# Designing a minibinder against Ycf54

The target is Ycf54 from Corallinales.

Target sequence: MKRYYFLIATTDFLFFQEPIEEILRERMRHYLSIEKSLDFCLTTNLDFLDTPSLKQIKENIVTPSAAVVSLNPKFIDWLKLRVRYGITGSFTSLSFQQQNSILLVS

Starting binder sequence: DEEEEALKLAKRLVKKAKKNKSETPVIYYVKKNGKRYRFTVFAAKSKRGKKYIIVSVLVKDDDGKIFFFIFVFRV

Predicted structure:
């Protein structure tokens, strides 16, 4: 069981108005350079909000949204301060997979 | 499923990126089966010389739904 931290914002904000993809790309490049396992992702699948403790957050989402999710709470805190936008929180899960951890050797 | 389809296209782009090996991101737009894809492809290298190609993809289907995937390939 691991605790995951998130920042939720609209898909328009995350993909088109703020340089989130560039921030995540440079963080991923750094992790790969030091051979550190990736511990964050950006996902449009918000099923993790389907718990009673997150019901209020889920009910406040009325526009297509996405989440940056990480095992590192300091990264999520930093990201919130950087973009000054979005809903933050946390959840625990046994089965949450980071979507950016797929490695293929060719 | 959208992830499997995106992965197939990403593998084709990895073959191109292996020849180029650019660390500068390259953007590819693909339209297939009514879906629109924006791929961002770049190379990365670890301190020990491990080489990677990273592909992120934003997918918009014919209903307007958006999906996002990141694939990391060791080459």
């Amino acid at each position: 069981m691991k605790r995951y931290y998130f920042l939720i914002a609209t898909t328009d904000f995350l993909f088109f108005q703020e340089p989130i993809e560039e921030i995540l790309r440079e963080r991923m490049r750094h992790y790969l350079s030091i051979e550190k396992s990736l511990d964050f992702c950006l996902t449009t699948n918000l099923d993790f909000l389907d718990t009673p403790s997150l019901k209020q957050i889920k009910e406040n989402i009325v526009t297509p949204s996405a989440a940056v999710v990480s095992l590192n709470p300091k990264f999520i805190d930093w990201l919130k301060l950087r973009v000054r936008y979005g809903i933050t929180g946390s959840f625990t899960s046994l089965s949450f997979q980071q979507q950016n951890s797929i490695l293929l050797v060719s | 499923d959208e992830e499997e389809e995106a992965l197939k296209l990403a593998k084709r782009l990895v073959k191109k990126a292996k020849k180029n090996k650019s660390e500068t991101p390259v953007i590819y737009y693909v339209k297939k089966n009514g879906k629109r894809y924006r791929f961002t492809v770049f190379a990365a290298k670890s301190k020990r010389g491990k080489k990677y190609i990273i592909v992120s993809v934003l997918v918009k289907d014919d209903d307007g739904k958006i999906f996002f995937f990141i694939f990391v390939f060791r080459v």

All structures and outcomes here are computed by a structural model, so they are plausible predictions that no experiment has checked.

## The binder's sheet and its loops

In round 1, what does R48N+F68I+F69V do to the starting binder, the first parent? Binder R48 rests against target E35, binder F68 lies on target F15 and L42, and binder F69 has no stable partner.

Predicted affinity falls sharply, and the parent stays. The variant cannot be placed reliably on the target. Losing the ring from a hydrophobic patch is a plausible cause, though any of the substitutions could contribute.

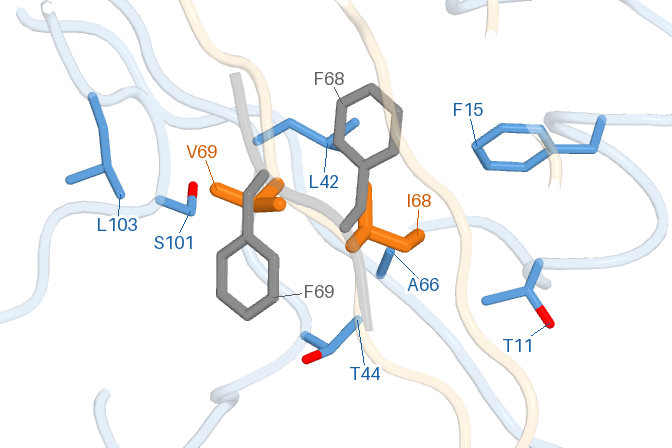
F68I+F69V near target F15, L42 and L103, with old side chains gray, new ones orange and target residues blue. Only one of the repeated predictions is pictured each time, with dashes for its possible hydrogen bonds; the text counts only contacts that most of the models share.

Round 2 tries E3Q+K50R+F68I. Binder E3 makes no lasting contact, K50 touches target E35, and F68 covers target F15 and L42. How does F68I fare in this company?

The set is predicted to be severely damaging and is dropped, again without a dependable binding geometry. Suspicion grows on the shared F68I, although neither round isolates it.

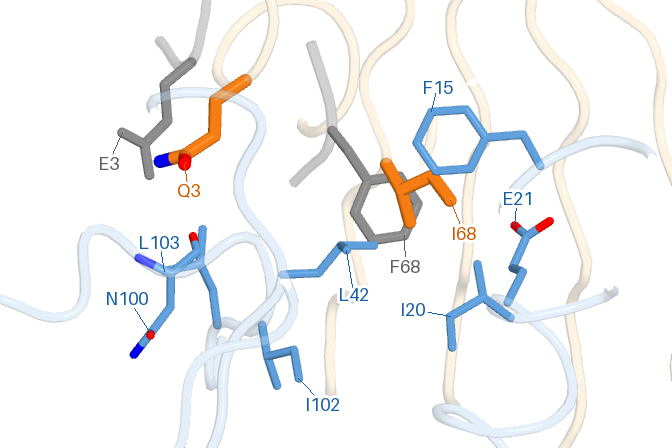
F68I+E3Q with target F15, E21, L42 and L103.

What follows from K50Q+S56A+F71L in round 3? Binder K50 meets target E35, S56 hydrogen-bonds to target E21, and F71 has no consistent contact.

A large fall in predicted affinity rules it out, and no clear complex emerges. Alanine lacks serine's hydroxyl and glutamine lacks lysine's charge, so both may suit these acidic partners less well.

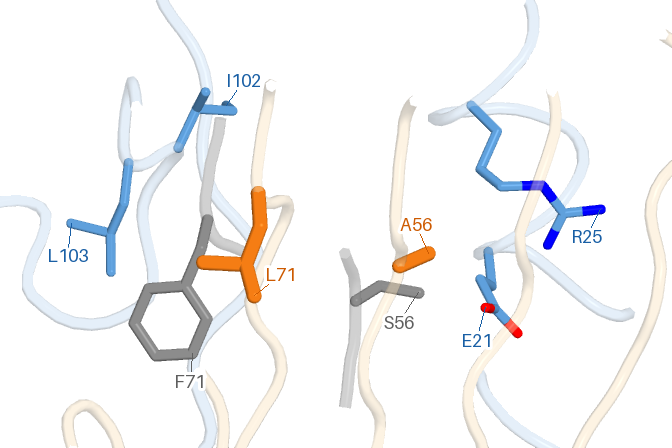
F71L+S56A with target E21, R25, I102 and L103.

Round 4 makes R38L+K47F+F73D. Binder R38 forms a salt bridge with target E21, K47 shares a backbone hydrogen bond with target S33, and F73 has no regular partner. What is the effect?

Predicted affinity drops steeply, the binder's placement becomes uncertain, and the parent is kept. Leucine cannot make the salt bridge, and aspartate tends to destabilize strands; either could matter.

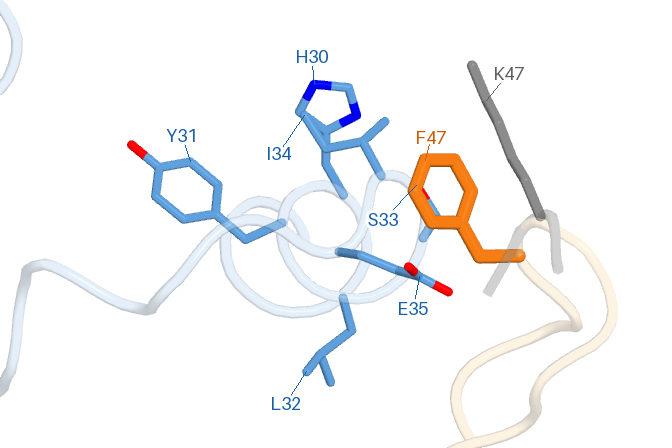
K47F, overlaid on the parent's pose, near target L32, S33, I34 and E35.

How does the binder take K45P+I54V+F68W in round 5? Its K45 grazes target S33, I54 sits against target M28 and L32, and F68 against target F15 and L42.

The combination is predicted to be tolerated but is not adopted. The binder shifts: P45 and V54 have no stable contacts, while W68 meets target L24, M28, F40 and S101, with a backbone hydrogen bond to the last. Binder L7 reaches target V105 and binder R36 reaches target F15 and F16, perhaps offsetting lost hydrogen bonds to target R29 and E35.

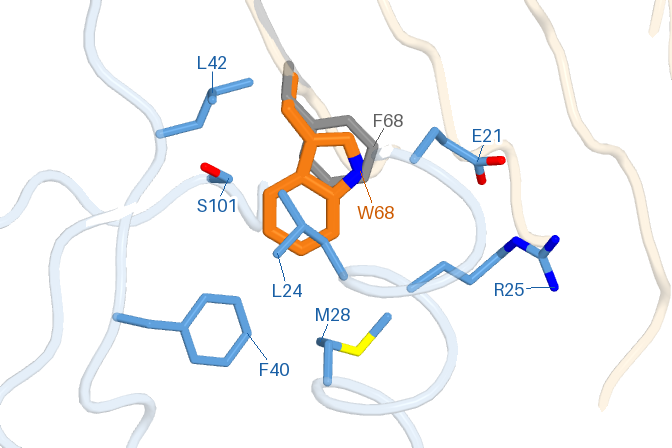
F68W, with the parent overlaid on the new pose, among target L24, M28, F40 and S101.

Round 6 reverses a charge with K47E, where the binder's backbone bonds to that of target S33. Does the charge matter?

Predicted affinity holds level, and the parent remains. E47 keeps the same bond, suggesting that this loop position works mainly through its backbone.

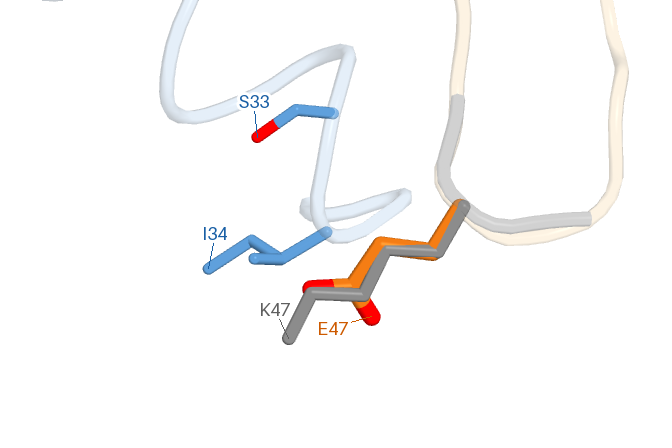
K47E beside target S33 and I34.

## The fourth strand and the target's helices

Binder I66, on the fourth strand, makes a backbone hydrogen bond to target T44. What does I66F do in round 7?

Predicted affinity rises, and this variant becomes the parent. F66 keeps the bond and adds contact with target T11 and F16, while binder R38 gains a hydrogen bond to the backbone of target F15. The larger ring probably covers hydrophobic surface that isoleucine could not reach.

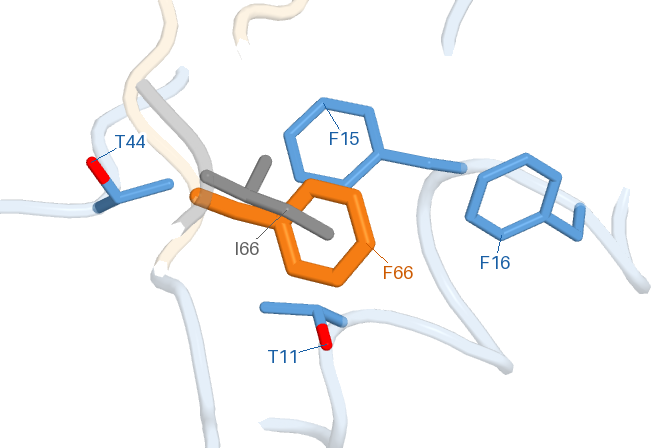
I66F with target T11, F15, F16 and T44.

Binder F71 has no persistent contact with the target. What should be expected of F71H in round 8?

It is predicted to be highly damaging and is discarded. H71 has no stable partner either. Binder R38 loses its bond to target F15, while binder T40 meets target R25 and binder S56 bonds to target E21. These contacts do not explain so large a loss; the strand may need a hydrophobic residue here to sit properly.

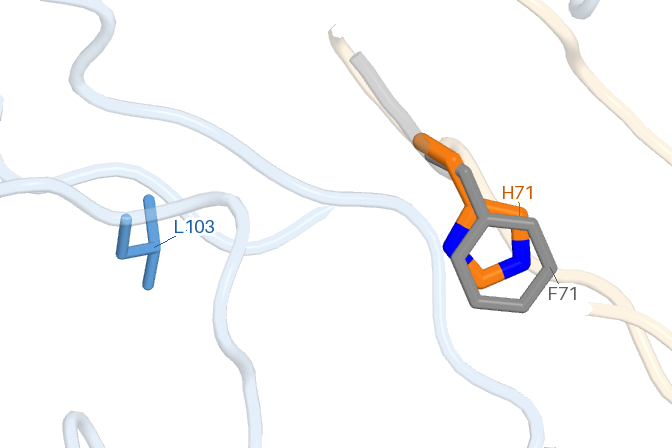
F71H near target L103.

Round 9 brings K47Y+R48Y+I54L. Binder K47 bonds to the backbone of target S33, R48 forms a salt bridge with target E35, and I54 lies against target M28 and L32. Where does this lead?

Predicted affinity falls far below that of the parent, which stays. No trustworthy arrangement is found. Removing the charge opposite target E35, or reshaping the hydrophobic contact at binder position 54, may be responsible.

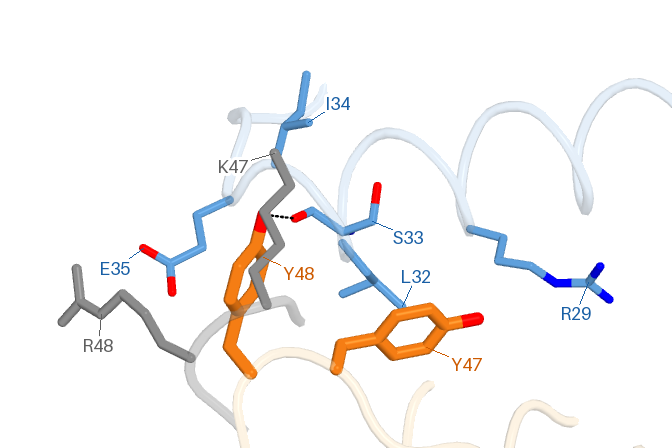
R48Y+K47Y with target L32, S33, I34 and E35.

What about S46M+Y52W+F66T in round 10? Binder S46 touches target S33 and hydrogen-bonds to target E35, Y52 leans on target L32, and F66 covers target T11 and F16 while its backbone bonds to target T44.

Heavy damage is predicted, with no well-defined complex, so the set is dropped. It removes both a bonding hydroxyl and the ring gained in round 7, and tryptophan might add crowding. These possibilities cannot be separated.

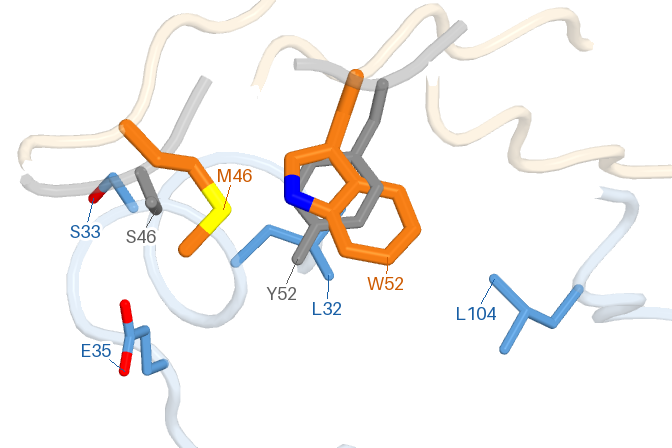
S46M+Y52W with target L32, S33, E35 and L104.

Round 11 combines P25Y+F42I+F66H. Binder P25 contacts target R25, F42 spans target R25 and R29, and F66 engages target T11, F16 and T44. How does it compare with the parent?

Predicted affinity falls, and nothing is carried forward. Y25 only brushes target R25, I42 keeps both arginine contacts, and H66 meets target F15 and F16 but loses T11 and T44. Binder E3 and T40 gain contacts, but hydrogen bonds to target R29 and F15 disappear. That weaker network may explain the decline.

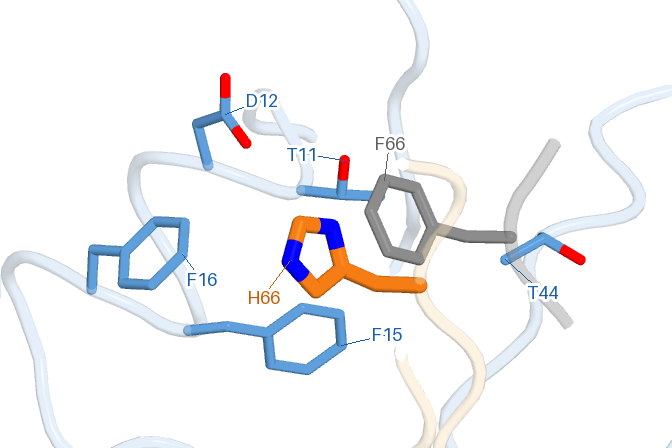
F66H with target T11, F15, F16 and T44.

## Around target M28 and the I102–V105 strand

In round 12, what comes of D1S+F42W+V72I? Binder D1 has no steady partner, F42 lies along target R25 and R29, and V72 touches target I102.

Predicted affinity rises greatly, and all three substitutions enter the parent. S1 remains unengaged, while W42 adds target M28. I72 contacts target I102 and L104 and pairs its backbone with target L103 and V105. Binder K50 also gains a salt bridge with target E35. Fuller hydrophobic packing and firmer strand pairing probably help, though no single substitution can be credited.

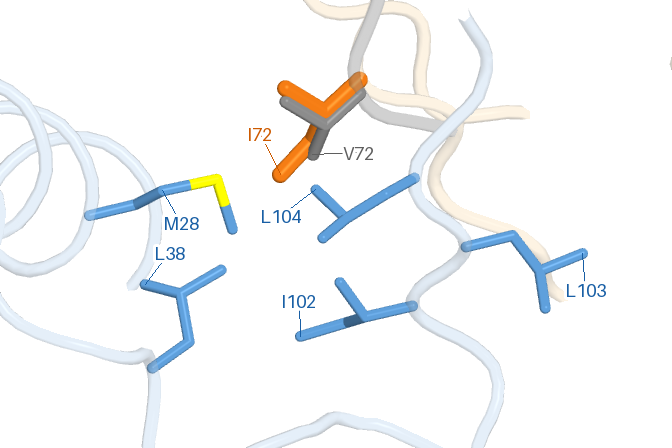
V72I with target M28, I102, L103 and L104.

Binder I72 now touches target I102 and L104 and bonds to the backbone of that strand. What does the isomer swap I72L do in round 13?

The predicted loss of affinity is large, so isoleucine stays. L72 keeps the backbone bonds and target L104 but trades target I102 for L32. Binder A44 also meets target L32, and binder W42 loses target R29. In this parent, moving the side chain's branch point seems to disturb the surrounding fit.

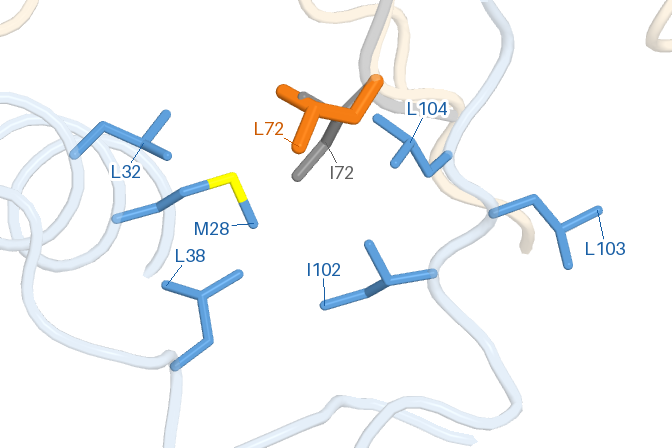
I72L with target L32, I102, L103 and L104.

Round 14 introduces E3Q+F68Y+I70T. Binder E3 touches target L103, and F68 contacts target F15, E21 and L42. Binder I70 meets target M28 and I102, with backbone bonds to target S101 and L103. What is the result?

The set is predicted to be advantageous and becomes the parent. Y68 keeps the ring's contacts and adds a hydrogen bond to target E21, T70 preserves isoleucine's interactions, and Q3 only skims target L103. The new bond is a likely contributor, although F68Y is not tested alone.

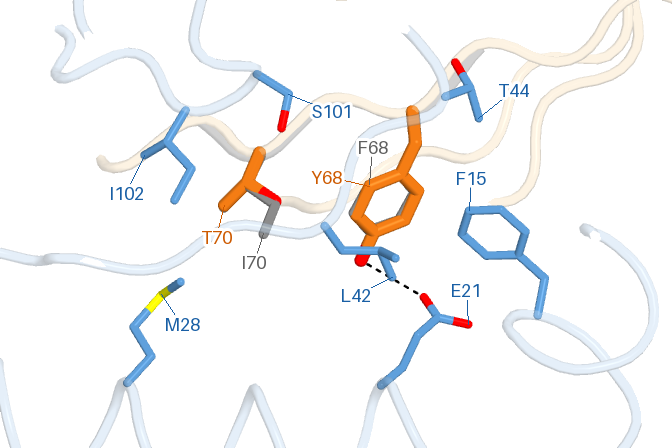
F68Y+I70T with target F15, E21, M28, L42 and I102.

How does F67Y+F71M+I72L fare in round 15? Binder F67 grazes target T44, F71 now rests on target L103 and V105, and I72 contacts target I102 and L104 while pairing with their strand.

Predicted affinity is essentially unchanged, and the parent is retained. Y67 still grazes target T44, M71 keeps only target L103, and L72 again trades target I102 for L32. Binder T70 loses target M28, but new backbone bonds join binder Y68 to target T44 and binder R74 to target V105. These may compensate, so the cost of I72L appears to depend on context.

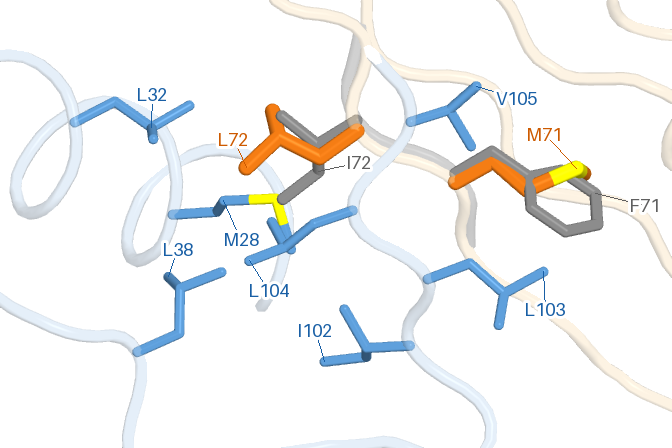
I72L+F71M with target L32, I102, L103, L104 and V105.

## The rim and the paired strands

Round 16 tests P25W+K47H+T70L. Binder P25 touches target R25, K47 bonds to the backbone of target S33, and T70 contacts target M28 and I102 while pairing with target S101 and L103. What happens?

The change is predicted to be damaging and is left behind. W25 keeps target R25, and H47 adds contacts with target S33, I34 and E35. L70 retains its side-chain contacts but loses the backbone pairing, while binder Y68 loses target E21 and binder I54 loses target M28. Isoleucine and threonine, both branched at the beta carbon, may support the strand better than leucine.

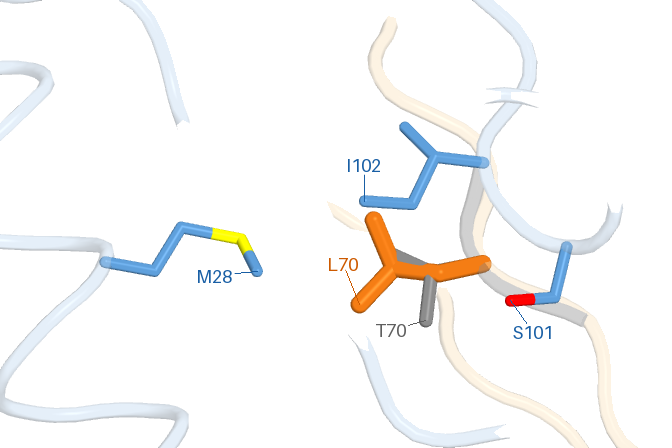
T70L with target M28, S101 and I102.

What does Q3L+K11E+K50R do in round 17? On the binder's helix, Q3 and K11 lightly brush target L103 and V105 respectively, while on its sheet K50 forms a salt bridge with target E35.

The substitutions are predicted to be tolerated, and the parent stands. L3 settles against target L103, E11 stays marginal, and R50 loses the salt bridge. A small gain and loss may cancel, or these contacts may simply matter little.

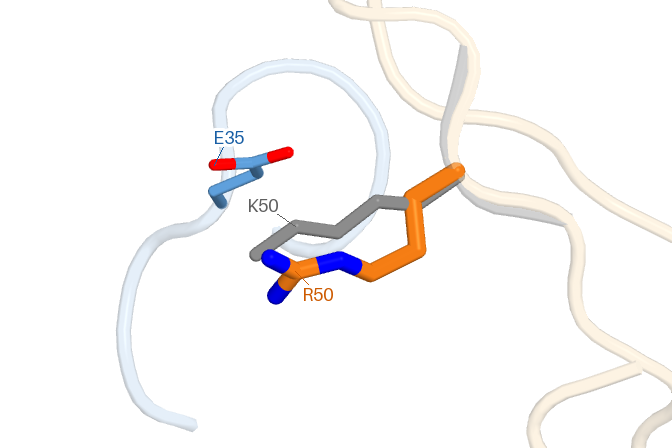
K50R beside target E35.

## The whole interface

The best design is the parent from round 14, carrying D1S+E3Q+F42W+I66F+F68Y+I70T+V72I. Its interface is modelled with confidence, and its predicted affinity is far above the starting binder's.

Final binder sequence: SEQEEALKLAKRLVKKAKKNKSETPVIYYVKKNGKRYRFTVWAAKSKRGKKYIIVSVLVKDDDGKFFYFTFIFRV

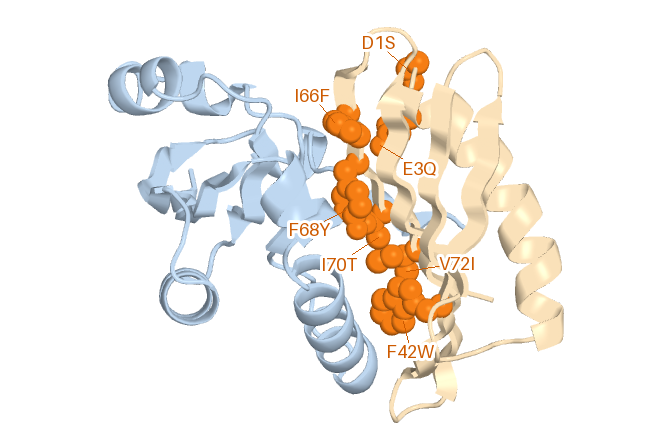
The final complex, with the target pale blue, the binder pale orange and side chains that differ from the start as orange spheres.

The predictions favor a binder whose fourth strand pairs with target S101, L103 and V105. Beta-branched residues suit binder positions 70 and 72, with threonine and isoleucine in the best design, and a hydrophobic residue such as phenylalanine suits position 71.

They also favor aromatic side chains across the sheet: F66 against target T11 and F16, Y68 against target F15 and L42 with a hydrogen bond to E21, and W42 across target R25, M28 and R29. Binder Y52, I54 and L58 complete the hydrophobic face. Around it, binder R38 supplies a positive charge for target E21, and binder S46, R48 and K50 offer polar partners to target E35.

The predictions argue against histidine at binder position 71 and, depending on context, leucine at 72. With less certainty, because the substitutions come in groups, they also discourage leucine at 70, removing the rings at 66 and 68, and stripping away the partners of the target's glutamates.